Student: What is the target?

Tutor: It is bL17, a protein of the large ribosomal subunit in Aliarcobacter butzleri. The site is a surface where helices meet two loops.

Student: Here is the target sequence: MRHKHGYRKLSRTSSHRKALLKNLAIAIIEREKIETTVPKAKELKRYIERLVTVARNADFNTHRQVFAALQSKEATKKLINEIAPKYEGRNGGYTSIVKTRIRKGDATPMAFISFI

And here is the starting antibody Fv: VH: DVQLQESGPSLVKPSQTLSLTCSVTGDSMSNFNWSWIRKFPGNRLEYMGYVNIRGNAVYNPSLKSRISITRDTSKNQYYLDLNSVTTEDTATYYCANRYLIYWGQGTLVTVSA VL: DIVLTQSPATLSVTPGNSVSLSCRASQSVGRLLHWYQQKSHESPRLLIKYASQLASGIPSRFRGRGRGTRFRLSINSVETEDFGMYFCQQFSSLGTTFGGGTKLEIK

In silico complex, binder last:
Amino acid sequence: MRHKHGYRKLSRTSSHRKALLKNLAIAIIEREKIETTVPKAKELKRYIERLVTVARNADFNTHRQVFAALQSKEATKKLINEIAPKYEGRNGGYTSIVKTRIRKGDATPMAFISFI
Amino acid sequence: DVQLQESGPSLVKPSQTLSLTCSVTGDSMSNFNWSWIRKFPGNRLEYMGYVNIRGNAVYNPSLKSRISITRDTSKNQYYLDLNSVTTEDTATYYCANRYLIYWGQGTLVTVSA
Amino acid sequence: DIVLTQSPATLSVTPGNSVSLSCRASQSVGRLLHWYQQKSHESPRLLIKYASQLASGIPSRFRGRGRGTRFRLSINSVETEDFGMYFCQQFSSLGTTFGGGTKLEIK
């Protein structure tokens, strides 16, 4: 059974999505609440909550793993030292998405995503 | 509300192993990192180490050869073992979460011949 | 290890006056420094997190400032309930250490 559809197209799409998710993750870490499109908010929710779970398990590899994902010293420090400690004892459900408006230019649904 | 209570002997002889238990109530311990701290006579505090969510321990390097921190999630308890104690290990021992928000009341352990 | 040096060791103050307690780190800890209060027969209580953020339920007369290697805890208009021990604590990647403490006592 073949699983490939277009090796160059999938690779470029994956790289652009990784860079987008990294930038969105840094933004929500810095501001703790951001507005973006509903699809991006849903993708970010899965991504950032996985990083919080990694950061909650205070392991000697935690800084390396989080920094490899974010490539930002300040965002890595804040996630590990400030954000993740709030969720000690909690397994998942660290963010909420609240739909806000329709963006006029392209009618795209918008939402806030925030740490709860 | 998470509540912590230390238990164990109040007197230990030199060269023996100091063993303490922390009982956790009010929540399951499974999703927390758990630490031990001690306060010496003269009010000096020392962070001894912690056991993480996966059950692996991280120790203060000054104690690494003598210390063990373990847990039993089925009993909702975690433990301190400090080997080869001397009178310099006399202190009040506290259990706490990793981030030092929840603390036990502390238990004084005296090491004396 | 990062050594935290607190000064003075003891500070005598008349209630109503303001005080400032010092904590100096042997290496930069950025803002990863907390302040605790410990009264007799009690466990430590978190006052200030991340150098300057007031912890939940702590009166606004407590204020932290500083970054890097030099930190201060200020208490504006000291009240009788404020007497006791004060500790700074750092939690850098090099581990967790405490300062030696400052005893705040009535003059």
């Amino acid at each position: 059974m073949r699983h490939k559809h277009g090796y160059r197209k999938l690779s470029r799409t994956s790289s652009h999505r990784k860079a987008l998710l990294k930038n969105l993750a840094i933004a929500i870490i810095e501001r703790e609440k951001i507005e973006t499109t509903v699809p991006k908010a849903k993708e970010l929710k899965r991504y950032i909550e996985r990083l919080v779970t990694v950061a909650r398990n205070a392991d000697f590899n935690t800084h390396r793993q989080v920094f490899a994902a974010l490539q930002s010293k300040e965002a890595t420090k804040k996630l590990i030292n400030e954000i993740a400690p709030k969720y000690e004892g909690r397994n998942g459900g660290y963010t909420s998405i609240v739909k806000t408006r329709i963006r006029k230019g392209d009618a795209t649904p918008m939402a806030f995503i925030s740490f709860i | 509300d998470v509540q912590l209570q230390e238990s164990g002997p109040s007197l230990v002889k030199p060269s023996q192993t100091l063993s303490l238990t922390c009982s956790v109530t009010g929540d399951s311990m499974s999703n927390f990192n758990w630490s031990w701290i001690r306060k010496f006579p003269g009010n000096r505090l020392e962070y001894m180490g912690y056991v993480n969510i996966r059950g692996n321990a991280v120790y203060n390097p000054s104690l690494k050869s003598r210390i063990s921190i373990t847990r039993d999630t089925s009993k909702n308890q975690y433990y301190l073992d400090l080997n080869s104690v001397t009178t310099e290990d006399t202190a009040t021992y506290y259990c706490a979460n990793r981030y030092l928000i929840y603390w036990g009341q502390g238990t004084l352990v005296t090491v004396s011949a | 290890d990062i050594v935290l040096t607190q000064s003075p060791a003891t500070l005598s103050v008349t209630p109503g006056n303001s005080v400032s307690l010092s904590c100096r780190a042997s290496q930069s800890v950025g803002r990863l420094l907390h302040w605790y209060q410990q009264k007799s027969h009690e466990s430590p209580r978190l006052l200030i997190k991340y150098a300057s953020q007031l912890a939940s339920g702590i009166p606004s007369r407590f204020r932290g400032r500083g970054r890097g290697t030099r930190f201060r805890l200020s208490i504006n208009s000291v009240e009788t309930e404020d007497f006791g021990m004060y500790f700074c604590q750092q939690f850098s990647s090099l581990g967790t250490t405490f300062g030696g403490g400052t005893k705040l006592e009535i003059k």

Tutor: Numbering runs sequentially along each chain. Binder residues carry VH or VL, and unmarked residues are the target's. None of these binders has been made or tested; structures and binding effects alike are predictions. Each variant is built on and compared with the best design so far, the incumbent.

Student: Do VH Asn33→His and VH Ile53→Trp weaken or strengthen binding?

Tutor: They greatly weaken predicted binding. In the incumbent, VH Asn33 hydrogen-bonds to Arg56 and Glu88, and VH Ile53 rests against Arg56 and Asn57. Bulkier rings may crowd that loop, but the variant has no reliable placement to inspect.

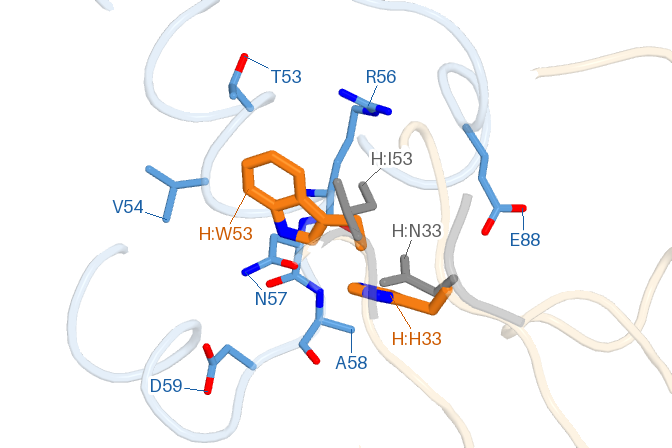
VH Asn33→His and VH Ile53→Trp overlaid on the incumbent's pose near Arg56, Asn57 and Glu88, with old side chains gray, new ones orange and target residues blue. These views use one predicted model apiece and draw its polar contacts as dashes; the text goes by what most predictions agree on, which may be fewer bonds.

Student: Verdict on VL Gln53→Leu with VL Phe91→Thr?

Tutor: Highly detrimental, by prediction. VL Gln53 has no lasting target contact and VL Phe91 only grazes Asn81, so the contacts don't explain why the modelled complex becomes uncertain.

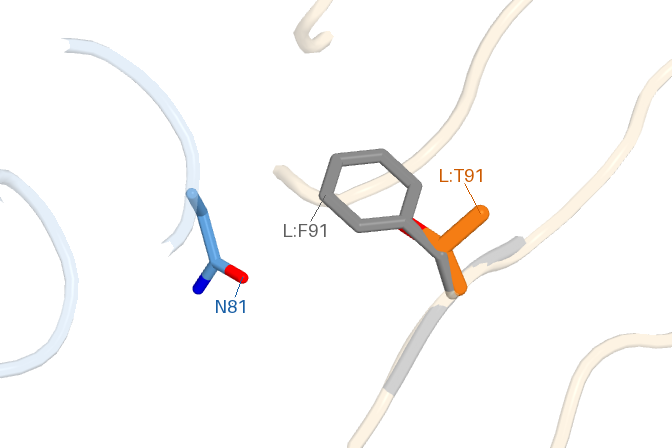
VL Phe91→Thr overlaid on the incumbent's pose beside Asn81.

Student: Does the VH Tyr99→Trp variant hold on more tightly?

Tutor: Seemingly not; its predicted grip stays similar. Tyrosine lies against Pro85 and Glu88, while tryptophan keeps only Pro85. Either aromatic face probably suits the proline ring. The incumbent stays.

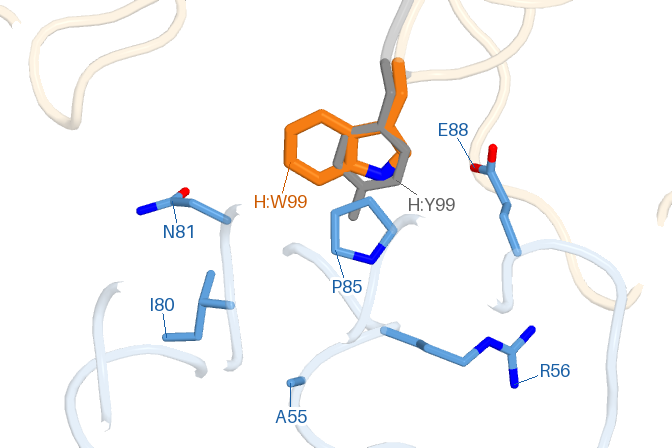
VH Tyr99→Trp with Pro85 and Glu88.

Student: In your opinion, does VH Phe32→Leu push affinity up or down?

Tutor: Far down, in the prediction. The phenylalanine covers Glu88 and Gly89, and with leucine no dependable binding position emerges. Glycine leaves its backbone exposed, and a flat ring may cover that better than a branched chain.

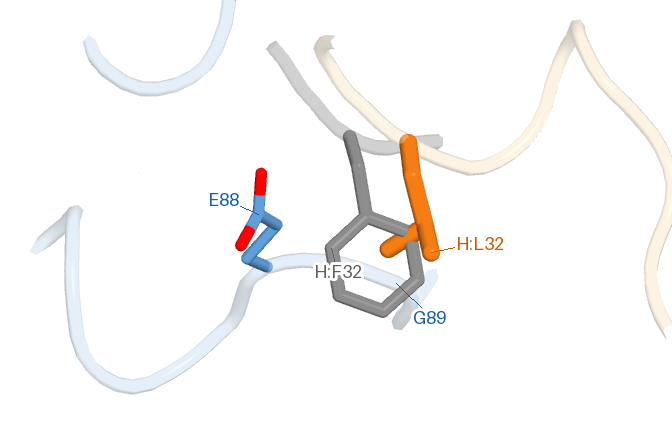
VH Phe32→Leu with Glu88 and Gly89.

Student: Do VH Asn33→Ser and VL Tyr50→Leu weaken or strengthen binding?

Tutor: They are predicted to weaken it sharply, leaving the pose unresolved. Serine may be too short to reach the Arg56 backbone, and leucine removes the ring lying against Glu82. Either could be responsible.

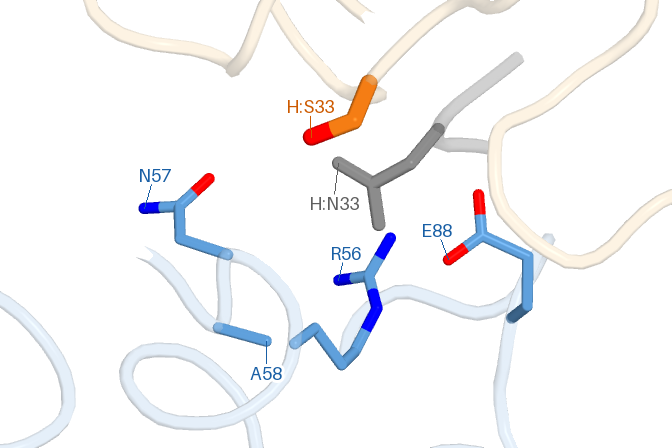
VH Asn33→Ser with Arg56 and Glu88.

Student: Verdict on VH Asn97→Tyr with VH Tyr99→Asn?

Tutor: Very detrimental, as computed. The incumbent offers Glu88 a hydrogen bond from VH Asn97 and Pro85 a ring from VH Tyr99. Exchanging the two plausibly mismatches both, though no trustworthy pose shows how.

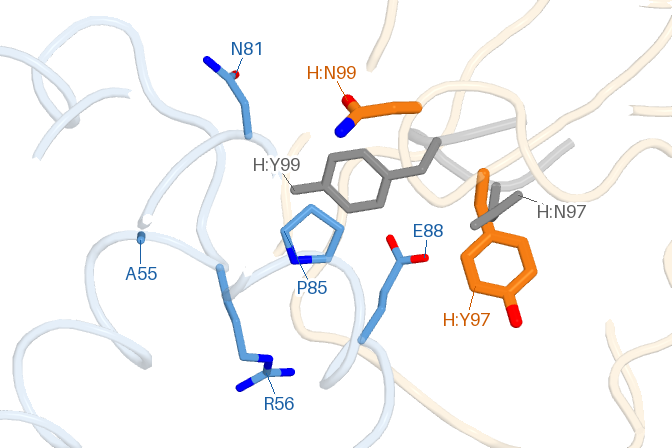
VH Asn97→Tyr and VH Tyr99→Asn overlaid on the incumbent's pose near Pro85 and Glu88.

Student: Does the VL Tyr50→Glu variant hold on more tightly?

Tutor: Seemingly not; its predicted grip loosens drastically. A carboxylate replaces the ring against Glu82, and the docking becomes uncertain. Lost packing and repulsion between like charges are both plausible causes.

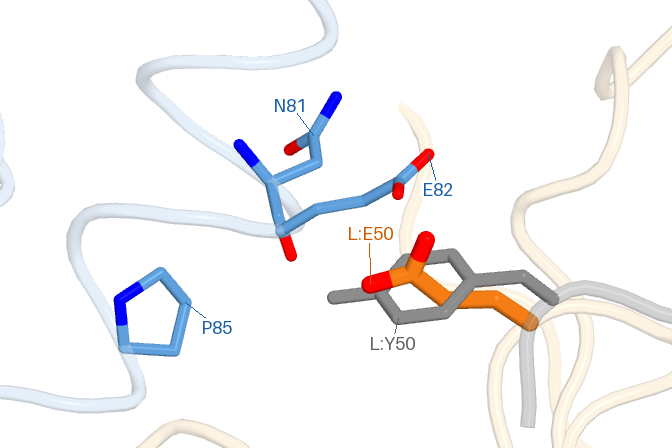
VL Tyr50→Glu overlaid on the incumbent's pose near Asn81, Glu82 and Pro85.

Student: Would you say VL Ser92→Asp pushes affinity up or down?

Tutor: Far up, by prediction, making this the new incumbent. Serine has no persistent contact, and aspartate merely brushes Asn81. Elsewhere, VH Asn33 now leans on Ala58 and hydrogen-bonds to its backbone. The benefit may be indirect, since the local contact hardly explains it.

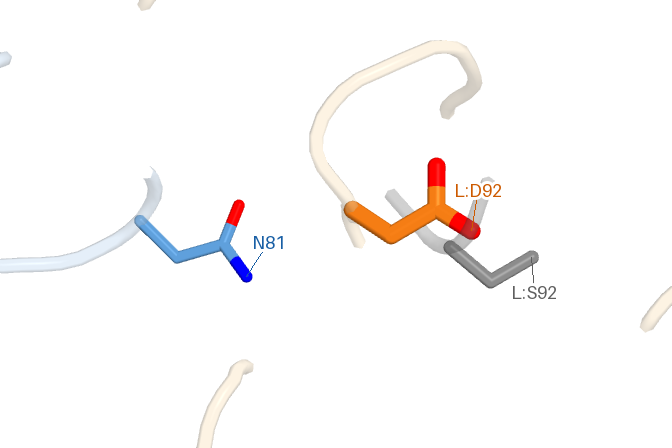
VL Ser92→Asp beside Asn81.

Student: Do VH Arg54→Tyr and VH Tyr99→Val weaken or strengthen binding?

Tutor: They weaken it greatly, in the model. VH position 54 still touches Asn57 but loses its backbone hydrogen bond, while valine retains Pro85 and Glu88. VL gains contacts at Glu82 and Lys86, but VH Asn33 loses Ala58 and one bond to Glu88, which may matter more.

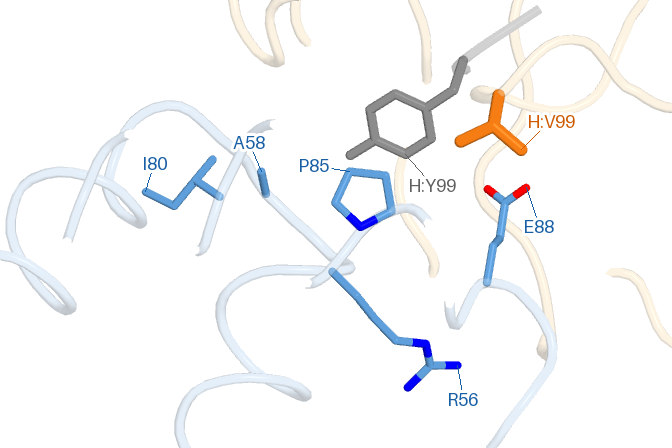
VH Tyr99→Val with Pro85 and Glu88.

Student: Verdict on VH Arg98→Ser with VH Tyr99→Arg?

Tutor: Strongly detrimental to predicted binding. VH position 98 is marginal before and after. The new arginine rests on Pro85 and Glu88, as tyrosine does, without forming a salt bridge. VH Asn52 gains a bond to Asp59, but VH Asn33 suffers the same losses as in the previous variant.

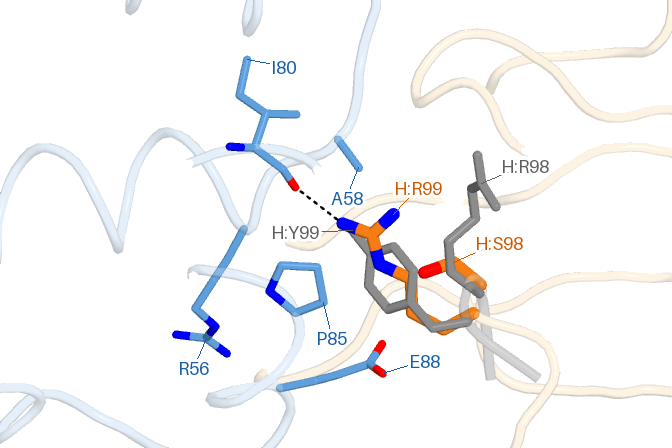
VH Arg98→Ser and VH Tyr99→Arg with Ala58, Pro85 and Glu88.

Student: Does a variant with VH Phe32→Ile, VH Trp34→Leu, VH Ile53→Leu and VH Arg54→Asp hold on more tightly?

Tutor: Seemingly not; its modelled grip is much looser. VH positions 31 and 32 both let go of Gly89, and the aspartate, though bonded to Asn57, sits near the like charge of Asp59. VH Leu53 keeps the old contacts. VH position 34 has no regular target contact, but losing its tryptophan could disturb the domain's core. The blame can't be apportioned.

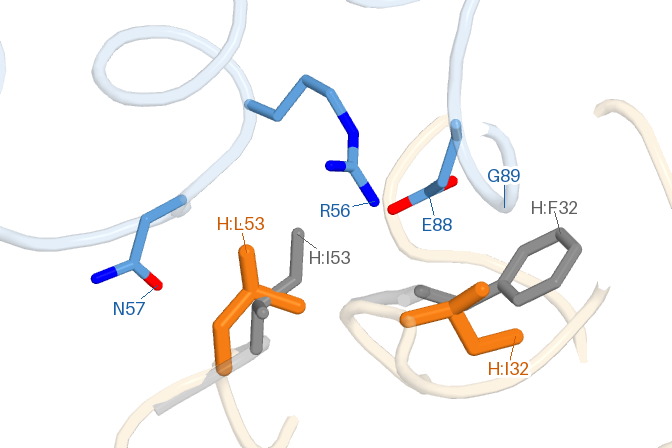
VH Phe32→Ile and VH Ile53→Leu with Arg56, Asn57, Glu88 and Gly89.

Student: What's your view: do VH Phe32→Asn and VL Tyr50→Phe push affinity up or down?

Tutor: Predicted affinity goes far down, and no convincing complex forms. One swap removes the ring over Glu88 and Gly89. The other removes the hydroxyl that probably makes the incumbent's bond from VL Tyr50 to the Asn81 backbone. Both losses could contribute.

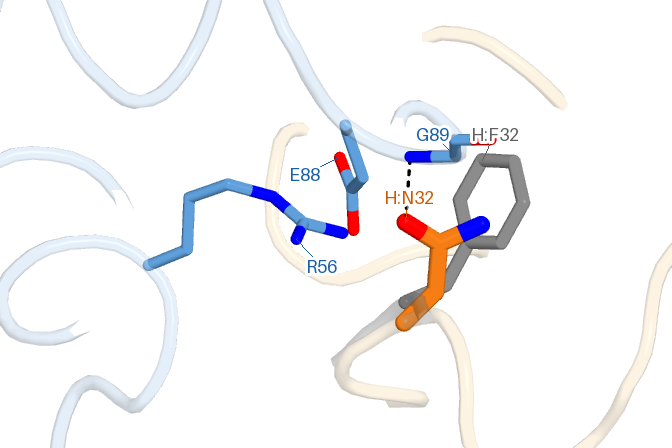
VH Phe32→Asn with Glu88 and Gly89.

Student: Do VH Asn52→Gly and VL Arg31→Gly weaken or strengthen binding?

Tutor: They weaken it, as predicted. VH Asn52 nestles against Asn57 and Ala58 and hydrogen-bonds to both, whereas glycine scarcely reaches Asn57. VH Asn33 also drops bonds to Ala58 and Glu88. VL position 31 has no stable contact either way, so the missing amide is the likelier cause.

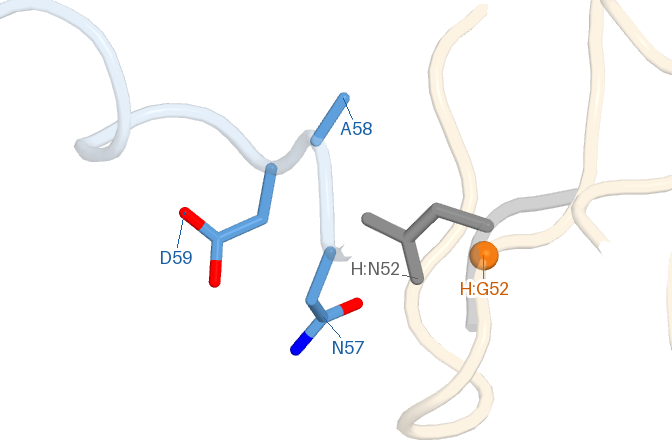
VH Asn52→Gly with Asn57, Ala58 and Asp59.

Student: Verdict on VH Val58→Met, VL Leu32→Val, VL Phe91→His and VL Ser93→Gly together?

Tutor: Beneficial, by prediction, and this becomes the incumbent. VH Val58 only skims Ala58, while the longer methionine reaches Asp59 and Phe60. VL His91 hydrogen-bonds to the Asn81 backbone, which a phenyl ring cannot do. VL Val32 and VL Gly93 preserve their predecessors' contacts with Asn81, and VL Asp92 gains a bond to it. No single swap can claim the credit.

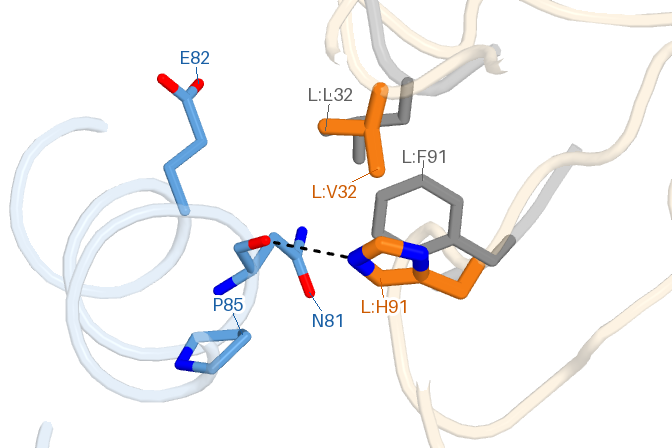
VL Leu32→Val and VL Phe91→His with Asn81, Glu82 and Pro85.

Student: Does a variant with VH Asn33→Arg, VH Tyr99→Asp, VL Tyr50→Glu and VL Asp92→Glu hold on more tightly?

Tutor: Seemingly not; its computed grip is far looser, with no settled pose. The swaps put at risk the hydrogen bonds of VH Asn33 and a salt bridge from VL Asp92 to Lys77. They also replace two rings with acids where the incumbent meets Glu82 and Glu88, inviting repulsion.

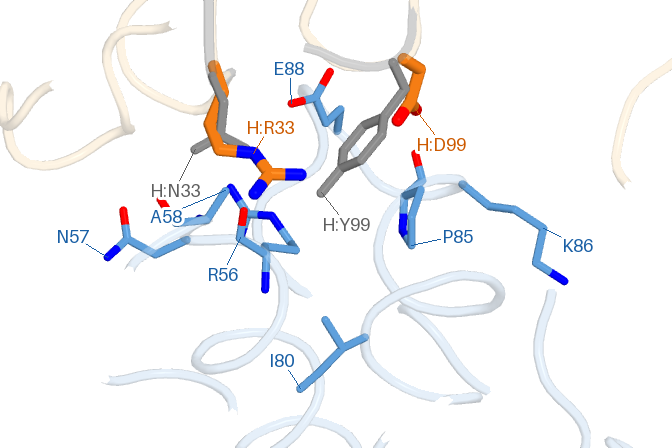
VH Asn33→Arg and VH Tyr99→Asp overlaid on the incumbent's pose near Arg56, Ala58, Pro85 and Glu88.

Student: Do you think VH Asn97→Ser pushes affinity up or down?

Tutor: Down, in the prediction. Asparagine hydrogen-bonds to Glu88, and the shorter serine hardly reaches it. The VH Arg98 backbone picks up a bond to Glu88, but VH Asn33 loses bonds to Ala58 and Glu88. The amide's reach seems to support this network.

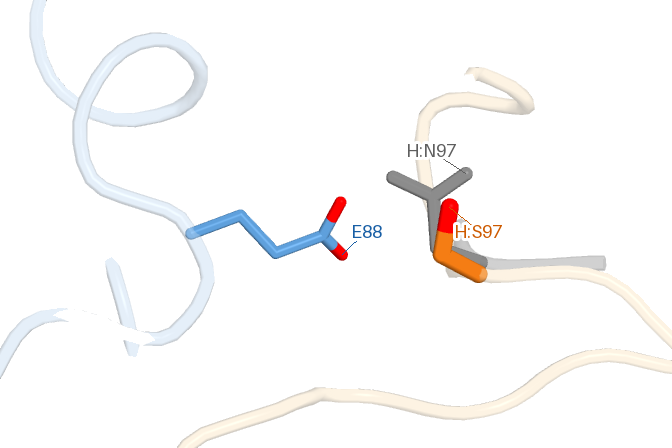
VH Asn97→Ser beside Glu88.

Student: Do VH Tyr50→Val and VH Ile53→Leu weaken or strengthen binding?

Tutor: They strengthen predicted binding, giving a new incumbent. Valine gives up tyrosine's hydrogen bond to the Ala58 backbone but stays against that residue, and leucine keeps isoleucine's contacts with Arg56 and Asn57. VH Asn33 regains its packing against Ala58, perhaps because valine leaves room. VH Asn31 trades a bond to Arg56 for one to Asn91, while VH Arg54 releases Asn57. The two swaps' effects can't be separated.

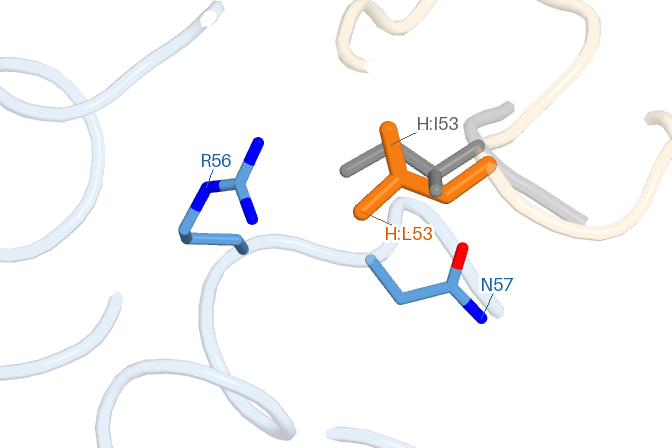
VH Ile53→Leu with Arg56 and Asn57.

Student: Which design is best overall?

Tutor: This last incumbent, predicted to bind far better than the start, with a confidently modelled interface. It carries VH Tyr50→Val, VH Ile53→Leu, VH Val58→Met, VL Leu32→Val, VL Phe91→His, VL Ser92→Asp and VL Ser93→Gly.

Its sequence is: VH: DVQLQESGPSLVKPSQTLSLTCSVTGDSMSNFNWSWIRKFPGNRLEYMGVVNLRGNAMYNPSLKSRISITRDTSKNQYYLDLNSVTTEDTATYYCANRYLIYWGQGTLVTVSA VL: DIVLTQSPATLSVTPGNSVSLSCRASQSVGRVLHWYQQKSHESPRLLIKYASQLASGIPSRFRGRGRGTRFRLSINSVETEDFGMYFCQQHDGLGTTFGGGTKLEIK

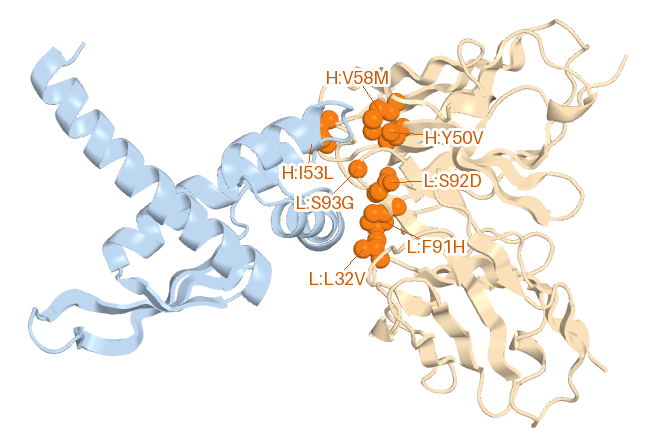
The whole final complex, with the target pale blue, the binder pale orange and side chains that differ from the start as orange spheres.

Student: What does this target want from a binder?

Tutor: The predictions favor asparagines at VH 31, 33, 52 and 97, hydrogen-bonding to the loops around Ala58 and Glu88. They favor aromatic rings at VH 32 over Gly89, VH 99 against Pro85 and VL 50 against Glu82.

In combination, aliphatic side chains at VH 50, 53 and 58 suit the stretch from Arg56 to Phe60, and histidine at VL 91 suits the Asn81 backbone. Aspartate at VL 92 gives the one large predicted gain from a single swap, though it is not a main contact in the final complex.

The predictions argue against shortening those asparagines, removing those rings, or placing acids beside the target's Asp59, Glu82 or Glu88.